# Variants of an antibody Fv against ribosomal protein uL18

The target is the bacterial large ribosomal subunit protein uL18.

Target sequence: MNQDKSIRRITRTRAKTKGTQERPRLSVFRSNKFIYGQIINDEKGNTLIGVSEKELSDKKMNKTEKAKELGKIIAGNAKKKKINKVVFDRGGYAYHGRVKAFAEGAREGGLDF

Starting Fv, with heavy (HC) and light (LC) chains each numbered sequentially: VH: QVQLQESGPGLVKPSETLSLTCTVSGFDIPMYAPHWVRQAPGKGLEWLGVISILGGTEYNTPFTSRLTISVDTSKNQFSLKLSSVTAADTAVYYCARSGFLAFDHWGQGTLVTVSS VL: EIVLTQSPDFQSVTPKEKVTITCRASQSVERFLHWYQQKPDQSPKLLIKHGNQLASGIPSRFSGSGSGTDFTLTINSLEAEDAATYYCQQTHDNPPTFGQGTKLEIK

A model of the two together, with the target as the first chain:
Amino acid sequence: MNQDKSIRRITRTRAKTKGTQERPRLSVFRSNKFIYGQIINDEKGNTLIGVSEKELSDKKMNKTEKAKELGKIIAGNAKKKKINKVVFDRGGYAYHGRVKAFAEGAREGGLDF
Amino acid sequence: QVQLQESGPGLVKPSETLSLTCTVSGFDIPMYAPHWVRQAPGKGLEWLGVISILGGTEYNTPFTSRLTISVDTSKNQFSLKLSSVTAADTAVYYCARSGFLAFDHWGQGTLVTVSS
Amino acid sequence: EIVLTQSPDFQSVTPKEKVTITCRASQSVERFLHWYQQKPDQSPKLLIKHGNQLASGIPSRFSGSGSGTDFTLTINSLEAEDAATYYCQQTHDNPPTFGQGTKLEIK
Repeated sequence: MNQDKSIRRITRTRAKTKGTQERPRLSVFRSNKFIYGQIINDEKGNTLIGVSEKELSDKKMNKTEKAKELGKIIAGNAKKKKINKVVFDRGGYAYHGRVKAFAEGAREGGLDF
Repeated sequence: QVQLQESGPGLVKPSETLSLTCTVSGFDIPMYAPHWVRQAPGKGLEWLGVISILGGTEYNTPFTSRLTISVDTSKNQFSLKLSSVTAADTAVYYCARSGFLAFDHWGQGTLVTVSS
Repeated sequence: EIVLTQSPDFQSVTPKEKVTITCRASQSVERFLHWYQQKPDQSPKLLIKHGNQLASGIPSRFSGSGSGTDFTLTINSLEAEDAATYYCQQTHDNPPTFGQGTKLEIK
């Protein structure tokens, strides 16, 4: 628990490393109602790919299952844009539950990080 | 180059079904969510419905009993059917796509007039 | 559903001036507020997404700011081609809703 907070603080400080064209940043964010993921080229300041849980709203899945599916979808879209390697940014959230499921889905979908 | 183009009859009689097709090119439909939006002459924009990227549909509440939206990914087409139309359904109909919830590309729109 | 109220409804503006249009949401839409330009007989064109991100191909004289309930579209040096109706849109909640529009004319 204390190490998780210390690791997040260190990761946030060091992971101000920006995503590049060759290795863009895979970011996860939780809104008030849903989570979403982005793949960002920080050098150009633009989002290459973004997908929101809201865009999966017709599936009868629990929140963890939706997060994993979101990860798989963003990875599939990344492949179509020939993006294979990313830097994962968990956004300061604890690495468990929905954030972890998202990361696992992204890896299962073929993103390397 | 991303393109969306609406097609269908411009004149529909009251009580009949309005049927439109949107043909897309320059992207694959499963990658982006297709939407239908309309605009009555001189009025604002009204969202009708969407097909999610996983294939589910959601319709704006006033249209849930009359509206069907469908997609044929093999033809890169998606369609709208609005039944039991009245003069209030006269509008320009747009197809659009959303990526990360922003509607970044729109068709040119097609005017559908409902008249006896 | 979330109501978006734009201000002003109409504005007549001199070229090269700065223009500010506001959009107020009836409840928080976080950053899921977008701006569109619509010229007569044309479809809407995305200008700003997610509150402040310039859309592809849009001139840098356009900018957006705000989050939550209060949003602003700014045109820093108005050009004649900017005469249009401008709409805000939220996609935070379904149904997605649009503001009533702001018509800009050039003097």

All structures and binding effects described here are computed and would need confirmation by experiment.

## HC G99E and HC F100I

Together, HC G99E and F100I are predicted to be favorable for binding relative to the starting design. In CDR-H3, G99 only grazes target E55, whereas E99 rests on target G50 and hydrogen-bonds to its backbone. I100 keeps the phenylalanine's contacts with target strand residues Y36, Q38, G50 and V51, loses S52, and adds a backbone hydrogen bond to E55.

Elsewhere, the HC M31 backbone bonds to target N77, HC A33 meets target E55, and HC L54 reaches target E69. The loops may seat better overall, but neither swap can be credited alone. This mutant becomes the template, the best design so far, on which further swaps are made.

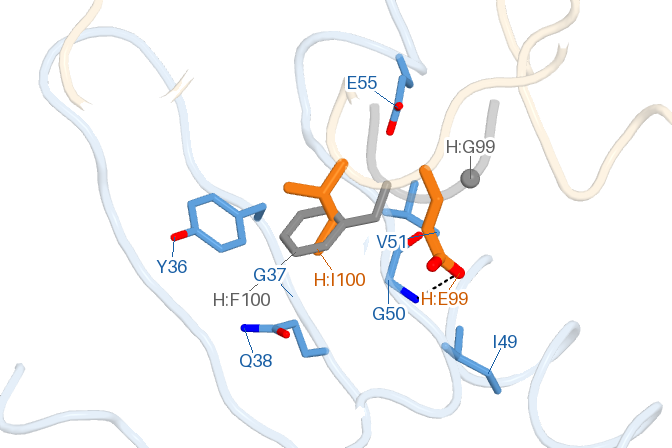
HC G99E and F100I near target Y36, Q38, G50, V51 and E55, with old side chains gray, new ones orange and target residues blue. The close-ups each come from a single predicted structure, whose polar contacts are dashed; the discussion ignores those that don't recur across predictions.

## HC S98N and LC E30Q

Carrying HC S98N and LC E30Q, the Fv is predicted to be a far weaker binder than the template. In the template, HC S98 hydrogen-bonds to target E55, while LC E30 lies against target loop residues S31 and N32 and hydrogen-bonds to the latter. The mutant cannot be placed reliably on the target, and either swap could be responsible. Both are discarded.

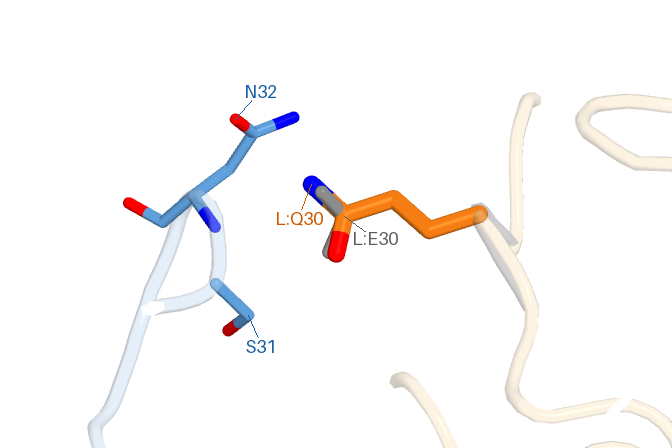
LC E30Q beside target S31 and N32, with the mutant overlaid on the template's pose.

## LC F32I

With LC F32I, predicted binding worsens. The CDR-L1 phenylalanine spans target S31, F34 and Y36, but isoleucine reaches only F34, suggesting that a broad ring better suits this aromatic patch. HC L101 gains contact with target Y36, while HC M31 loses its hydrogen bond to target N77. The template keeps LC F32.

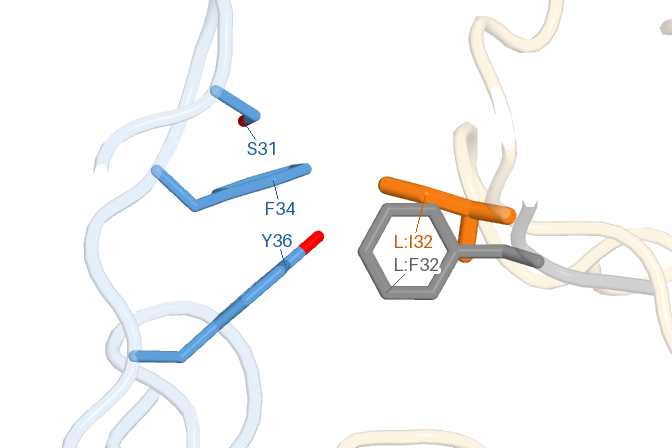
LC F32I with target S31, F34 and Y36.

## HC A33D

HC A33D is computed to be strongly unfavorable for binding. The CDR-H1 alanine sits against target E55, and the mutant has no dependable binding pose. Aspartate would put a larger, negatively charged group beside that glutamate, so repulsion and crowding are plausible causes. Alanine stays.

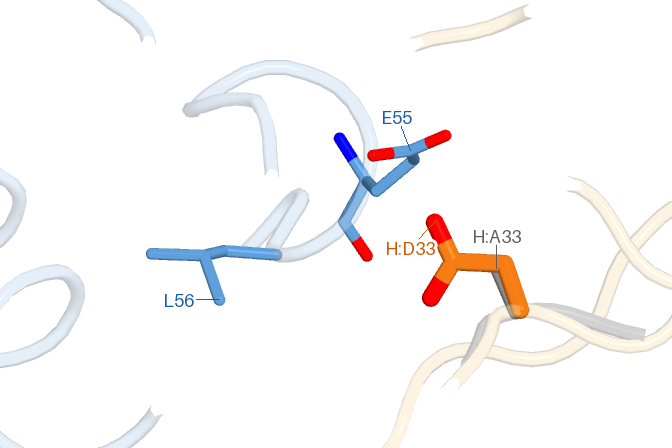
HC A33D superimposed on the template's pose, near target E55 and L56.

## HC P34S

With HC P34S, the Fv is expected to bind more strongly than the template. Neither residue makes a persistent target contact, so contacts do not explain the gain. Replacing the rigid proline may let CDR-H1 adopt a more suitable backbone shape. This mutant becomes the template.

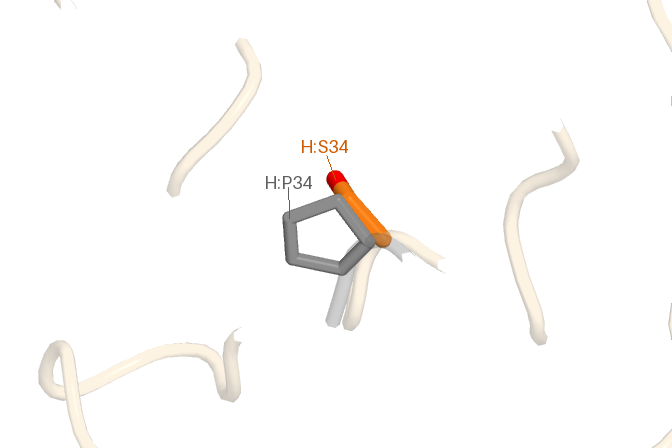
HC P34S, with no target residue close enough to be drawn.

## HC T57R and LC H92W

When HC T57R and LC H92W are combined, predicted binding holds about level. HC position 57, in CDR-H2, has no lasting target contact before or after. In CDR-L3, H92 touches target K33 and bonds through its backbone to K54. Tryptophan keeps both interactions, extends over target N32 and F34, and adds a backbone hydrogen bond to K33. These additions may be worth little, or the arginine may offset them. Neither swap is retained.

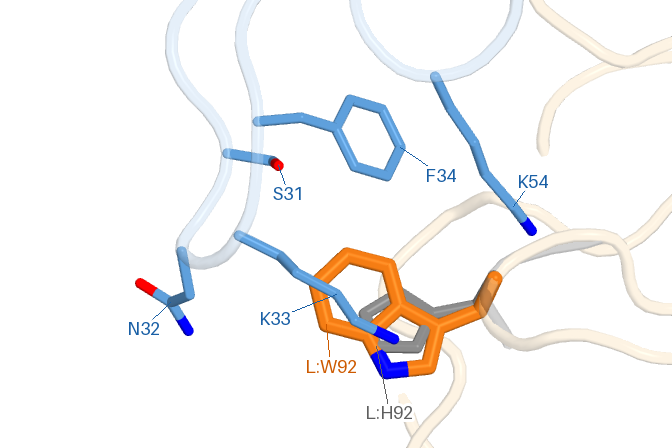
LC H92W with target N32, K33, F34 and K54.

## HC I100R

HC I100R is predicted to be highly unfavorable for binding. Isoleucine covers target Y36, Q38, G50 and V51, whereas the arginine mutant has no well-defined placement. Burying a long, charged side chain against this uncharged strand surface is probably costly. The template is unchanged.

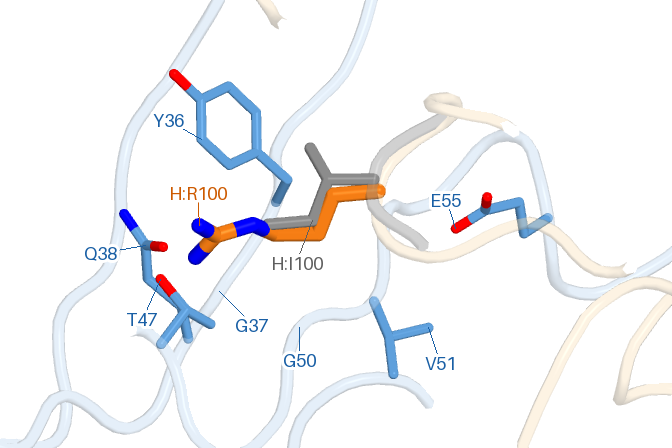
HC I100R laid onto the template's pose, near target Y36, Q38, G50, V51 and E55.

## HC S98Y

Carrying HC S98Y, the Fv is modelled as a much weaker binder than the template. The swap removes the serine that hydrogen-bonds to target E55, and no reliable complex emerges. Tyrosine also offers a hydroxyl, but its ring probably cannot fit this part of CDR-H3. A need for a small residue would also agree with the earlier mutant containing HC S98N. Serine is kept.

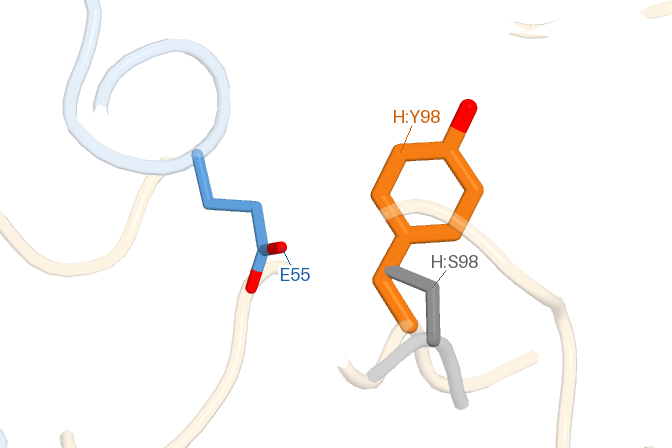
HC S98Y with target E55.

## HC M31K

On introducing HC M31K, computed binding worsens. The CDR-H1 methionine lies along target helix residues N77 and K80, with its backbone hydrogen-bonded to N77. Lysine keeps only the packing against N77, perhaps because K80 repels it. HC L54 gains contact with target M61, but the swap is not carried forward.

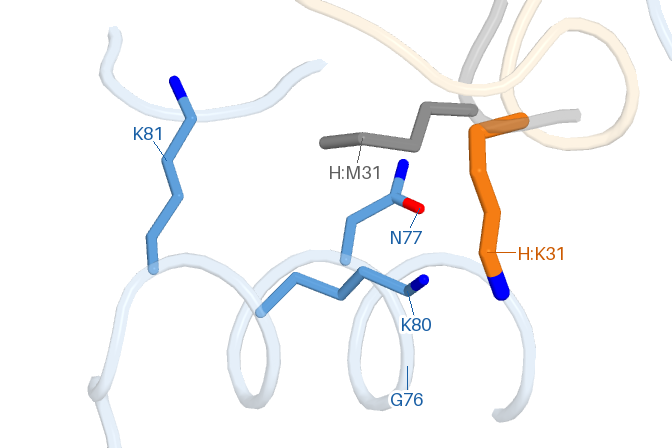
HC M31K beside target N77, K80 and K81.

## HC L101V and LC T91S

The pair HC L101V and LC T91S is expected to be unfavorable for binding. In CDR-H3, leucine fits against target F34, S52, K54 and E55. The shorter valine loses the packing with S52 and E55, although its backbone still bonds to E55. LC position 91 keeps its backbone hydrogen bond to target K54. Lost reach at HC 101 is the likelier cause, though the swaps are not tested separately. Both are dropped.

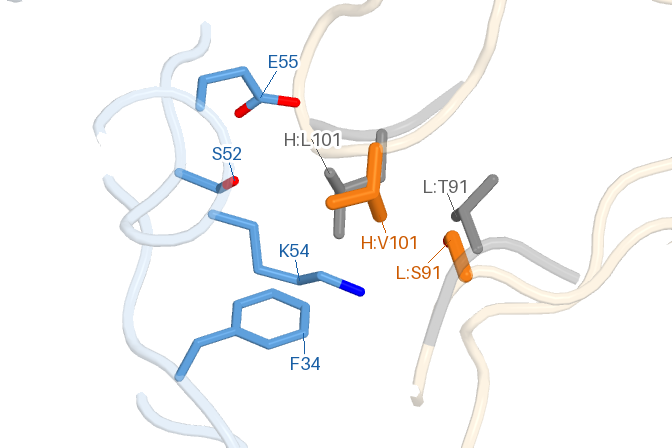
HC L101V and LC T91S with target F34, S52, K54 and E55.

## HC M31L

Bearing HC M31L, the Fv is predicted to bind more weakly than the template. Leucine preserves the contacts with target N77 and K80, including the backbone hydrogen bond, so these leave the loss unexplained. The flexible, unbranched methionine may follow the helix surface more closely, and it remains in the template.

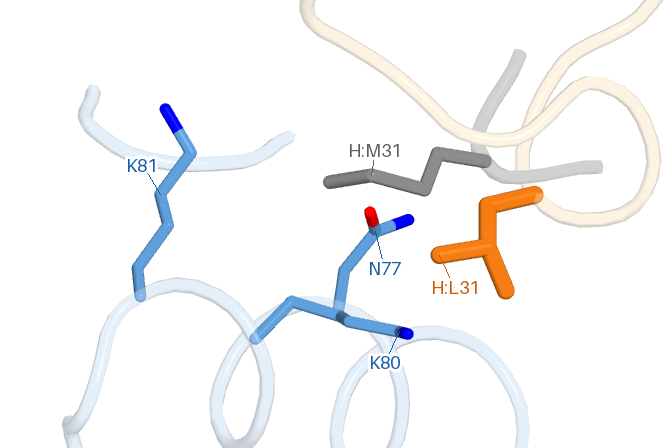
HC M31L beside target N77, K80 and K81.

## HC E99Y and LC D93E

With HC E99Y and LC D93E, modelled binding worsens sharply. Tyrosine retains the glutamate's interactions with target G50, adds packing with I49, and bonds through its backbone to E55. LC E93 preserves the aspartate's salt bridge to target K33. However, HC I100 loses contact with target V51, so the ring may displace its neighbor. The contacts hardly account for so large a drop, and either swap could contribute. Neither is kept.

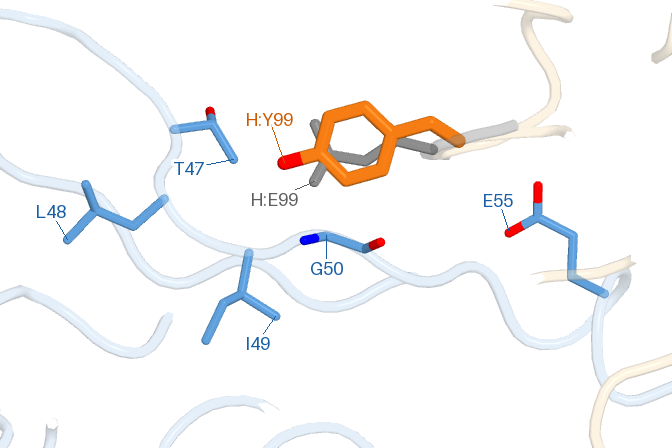
HC E99Y with target I49, G50 and E55.

## HC E99N

HC E99N is computed to be unfavorable for binding. Glutamate lies against target G50 and hydrogen-bonds to its backbone, whereas asparagine merely brushes G50 and E55. The shorter side chain apparently cannot reach far enough to bond with the strand. The template retains HC E99.

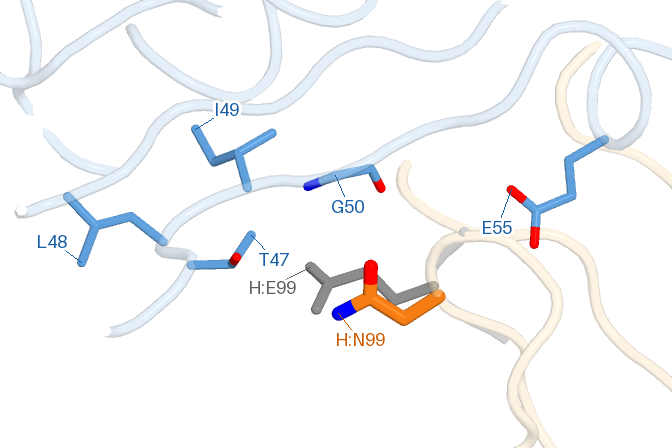
HC E99N with target I49, G50 and E55.

## HC S52G

Carrying HC S52G, the Fv is predicted to be a stronger binder than the template. The CDR-H2 serine rests on target S57, while glycine only skims E55, L56 and S57, so direct contact does not explain the gain. Glycine's small size and backbone freedom may help neighboring HC I53 and L54 settle against the target. This mutant becomes the template.

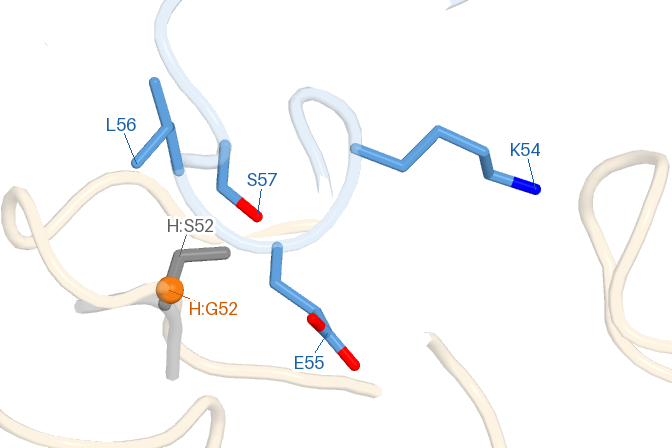
HC S52G near target E55, L56 and S57.

## HC M31K revisited

When HC M31K is made in the updated template, predicted binding worsens. As before, lysine still touches target N77 but loses the backbone hydrogen bond to it and the contact with K80. HC L54 also trades target I73 for D58. The repeated result suggests that positive charge is poorly suited to this lysine-rich helix. Methionine is retained.

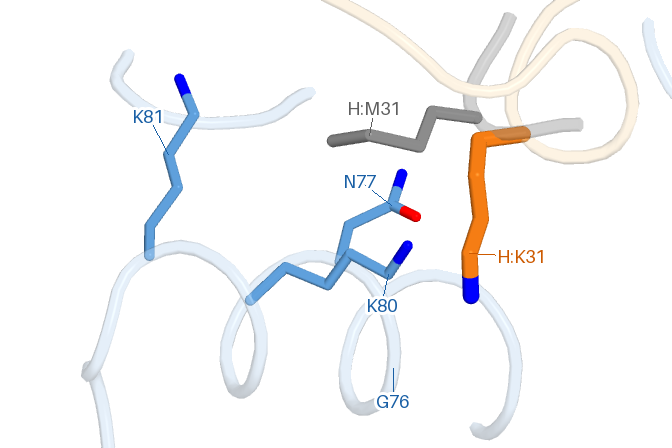
HC M31K with target N77, K80 and K81.

## HC I100H

HC I100H is predicted to be strongly unfavorable for binding. Histidine keeps the isoleucine's packing against target Y36, Q38 and G50 and its backbone hydrogen bond to E55, and adds a backbone-to-backbone bond with G50, but it loses contact with V51. Taken with the arginine mutant, this suggests that the strand surface needs a nonpolar partner, for which an extra hydrogen bond is no substitute. The template keeps HC I100.

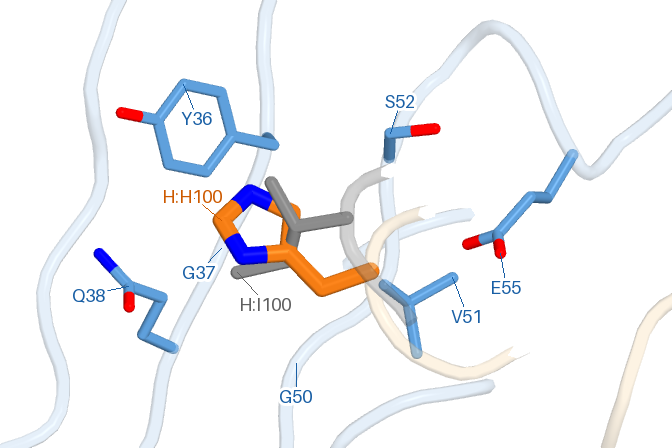
HC I100H with target Y36, Q38, G50, V51 and E55.

## The final design

The best design of the series carries HC P34S, S52G, G99E and F100I, with an unchanged LC. It is predicted to bind far better than the starting Fv, and its interface is modelled with confidence.

Final sequence: VH: QVQLQESGPGLVKPSETLSLTCTVSGFDIPMYASHWVRQAPGKGLEWLGVIGILGGTEYNTPFTSRLTISVDTSKNQFSLKLSSVTAADTAVYYCARSEILAFDHWGQGTLVTVSS VL: EIVLTQSPDFQSVTPKEKVTITCRASQSVERFLHWYQQKPDQSPKLLIKHGNQLASGIPSRFSGSGSGTDFTLTINSLEAEDAATYYCQQTHDNPPTFGQGTKLEIK

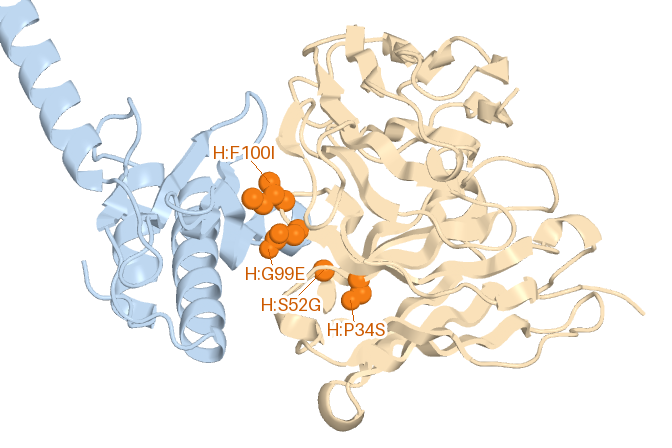
The whole final complex, with the target pale blue, the binder pale orange and side chains that differ from the start as orange spheres.

The predictions favor an interface centered on CDR-H3, facing the target's strands and E55. They prefer a small hydrogen-bonding serine at HC 98 and a glutamate long enough to reach target G50 at HC 99. Aliphatic side chains suit the next positions, with isoleucine at HC 100 and probably leucine at HC 101.

Around this core, they favor methionine at HC 31 against target N77 and K80, a small neutral residue at HC 33, and an aromatic ring at LC 32 against target F34 and Y36. Serine at HC 34 and glycine at HC 52 appear to help through loop shape. Hydrophobic HC I53 and L54 cover target L56 and I73, while HC D28 and LC D93 form salt bridges with target K80 and K33, respectively, though no mutant isolates these contributions.

The predictions disfavor acid at HC 33, lysine or leucine at HC 31, bulk at HC 98, and charged or polar side chains at HC 100. Added contacts from a larger ring do not in themselves signal better predicted binding.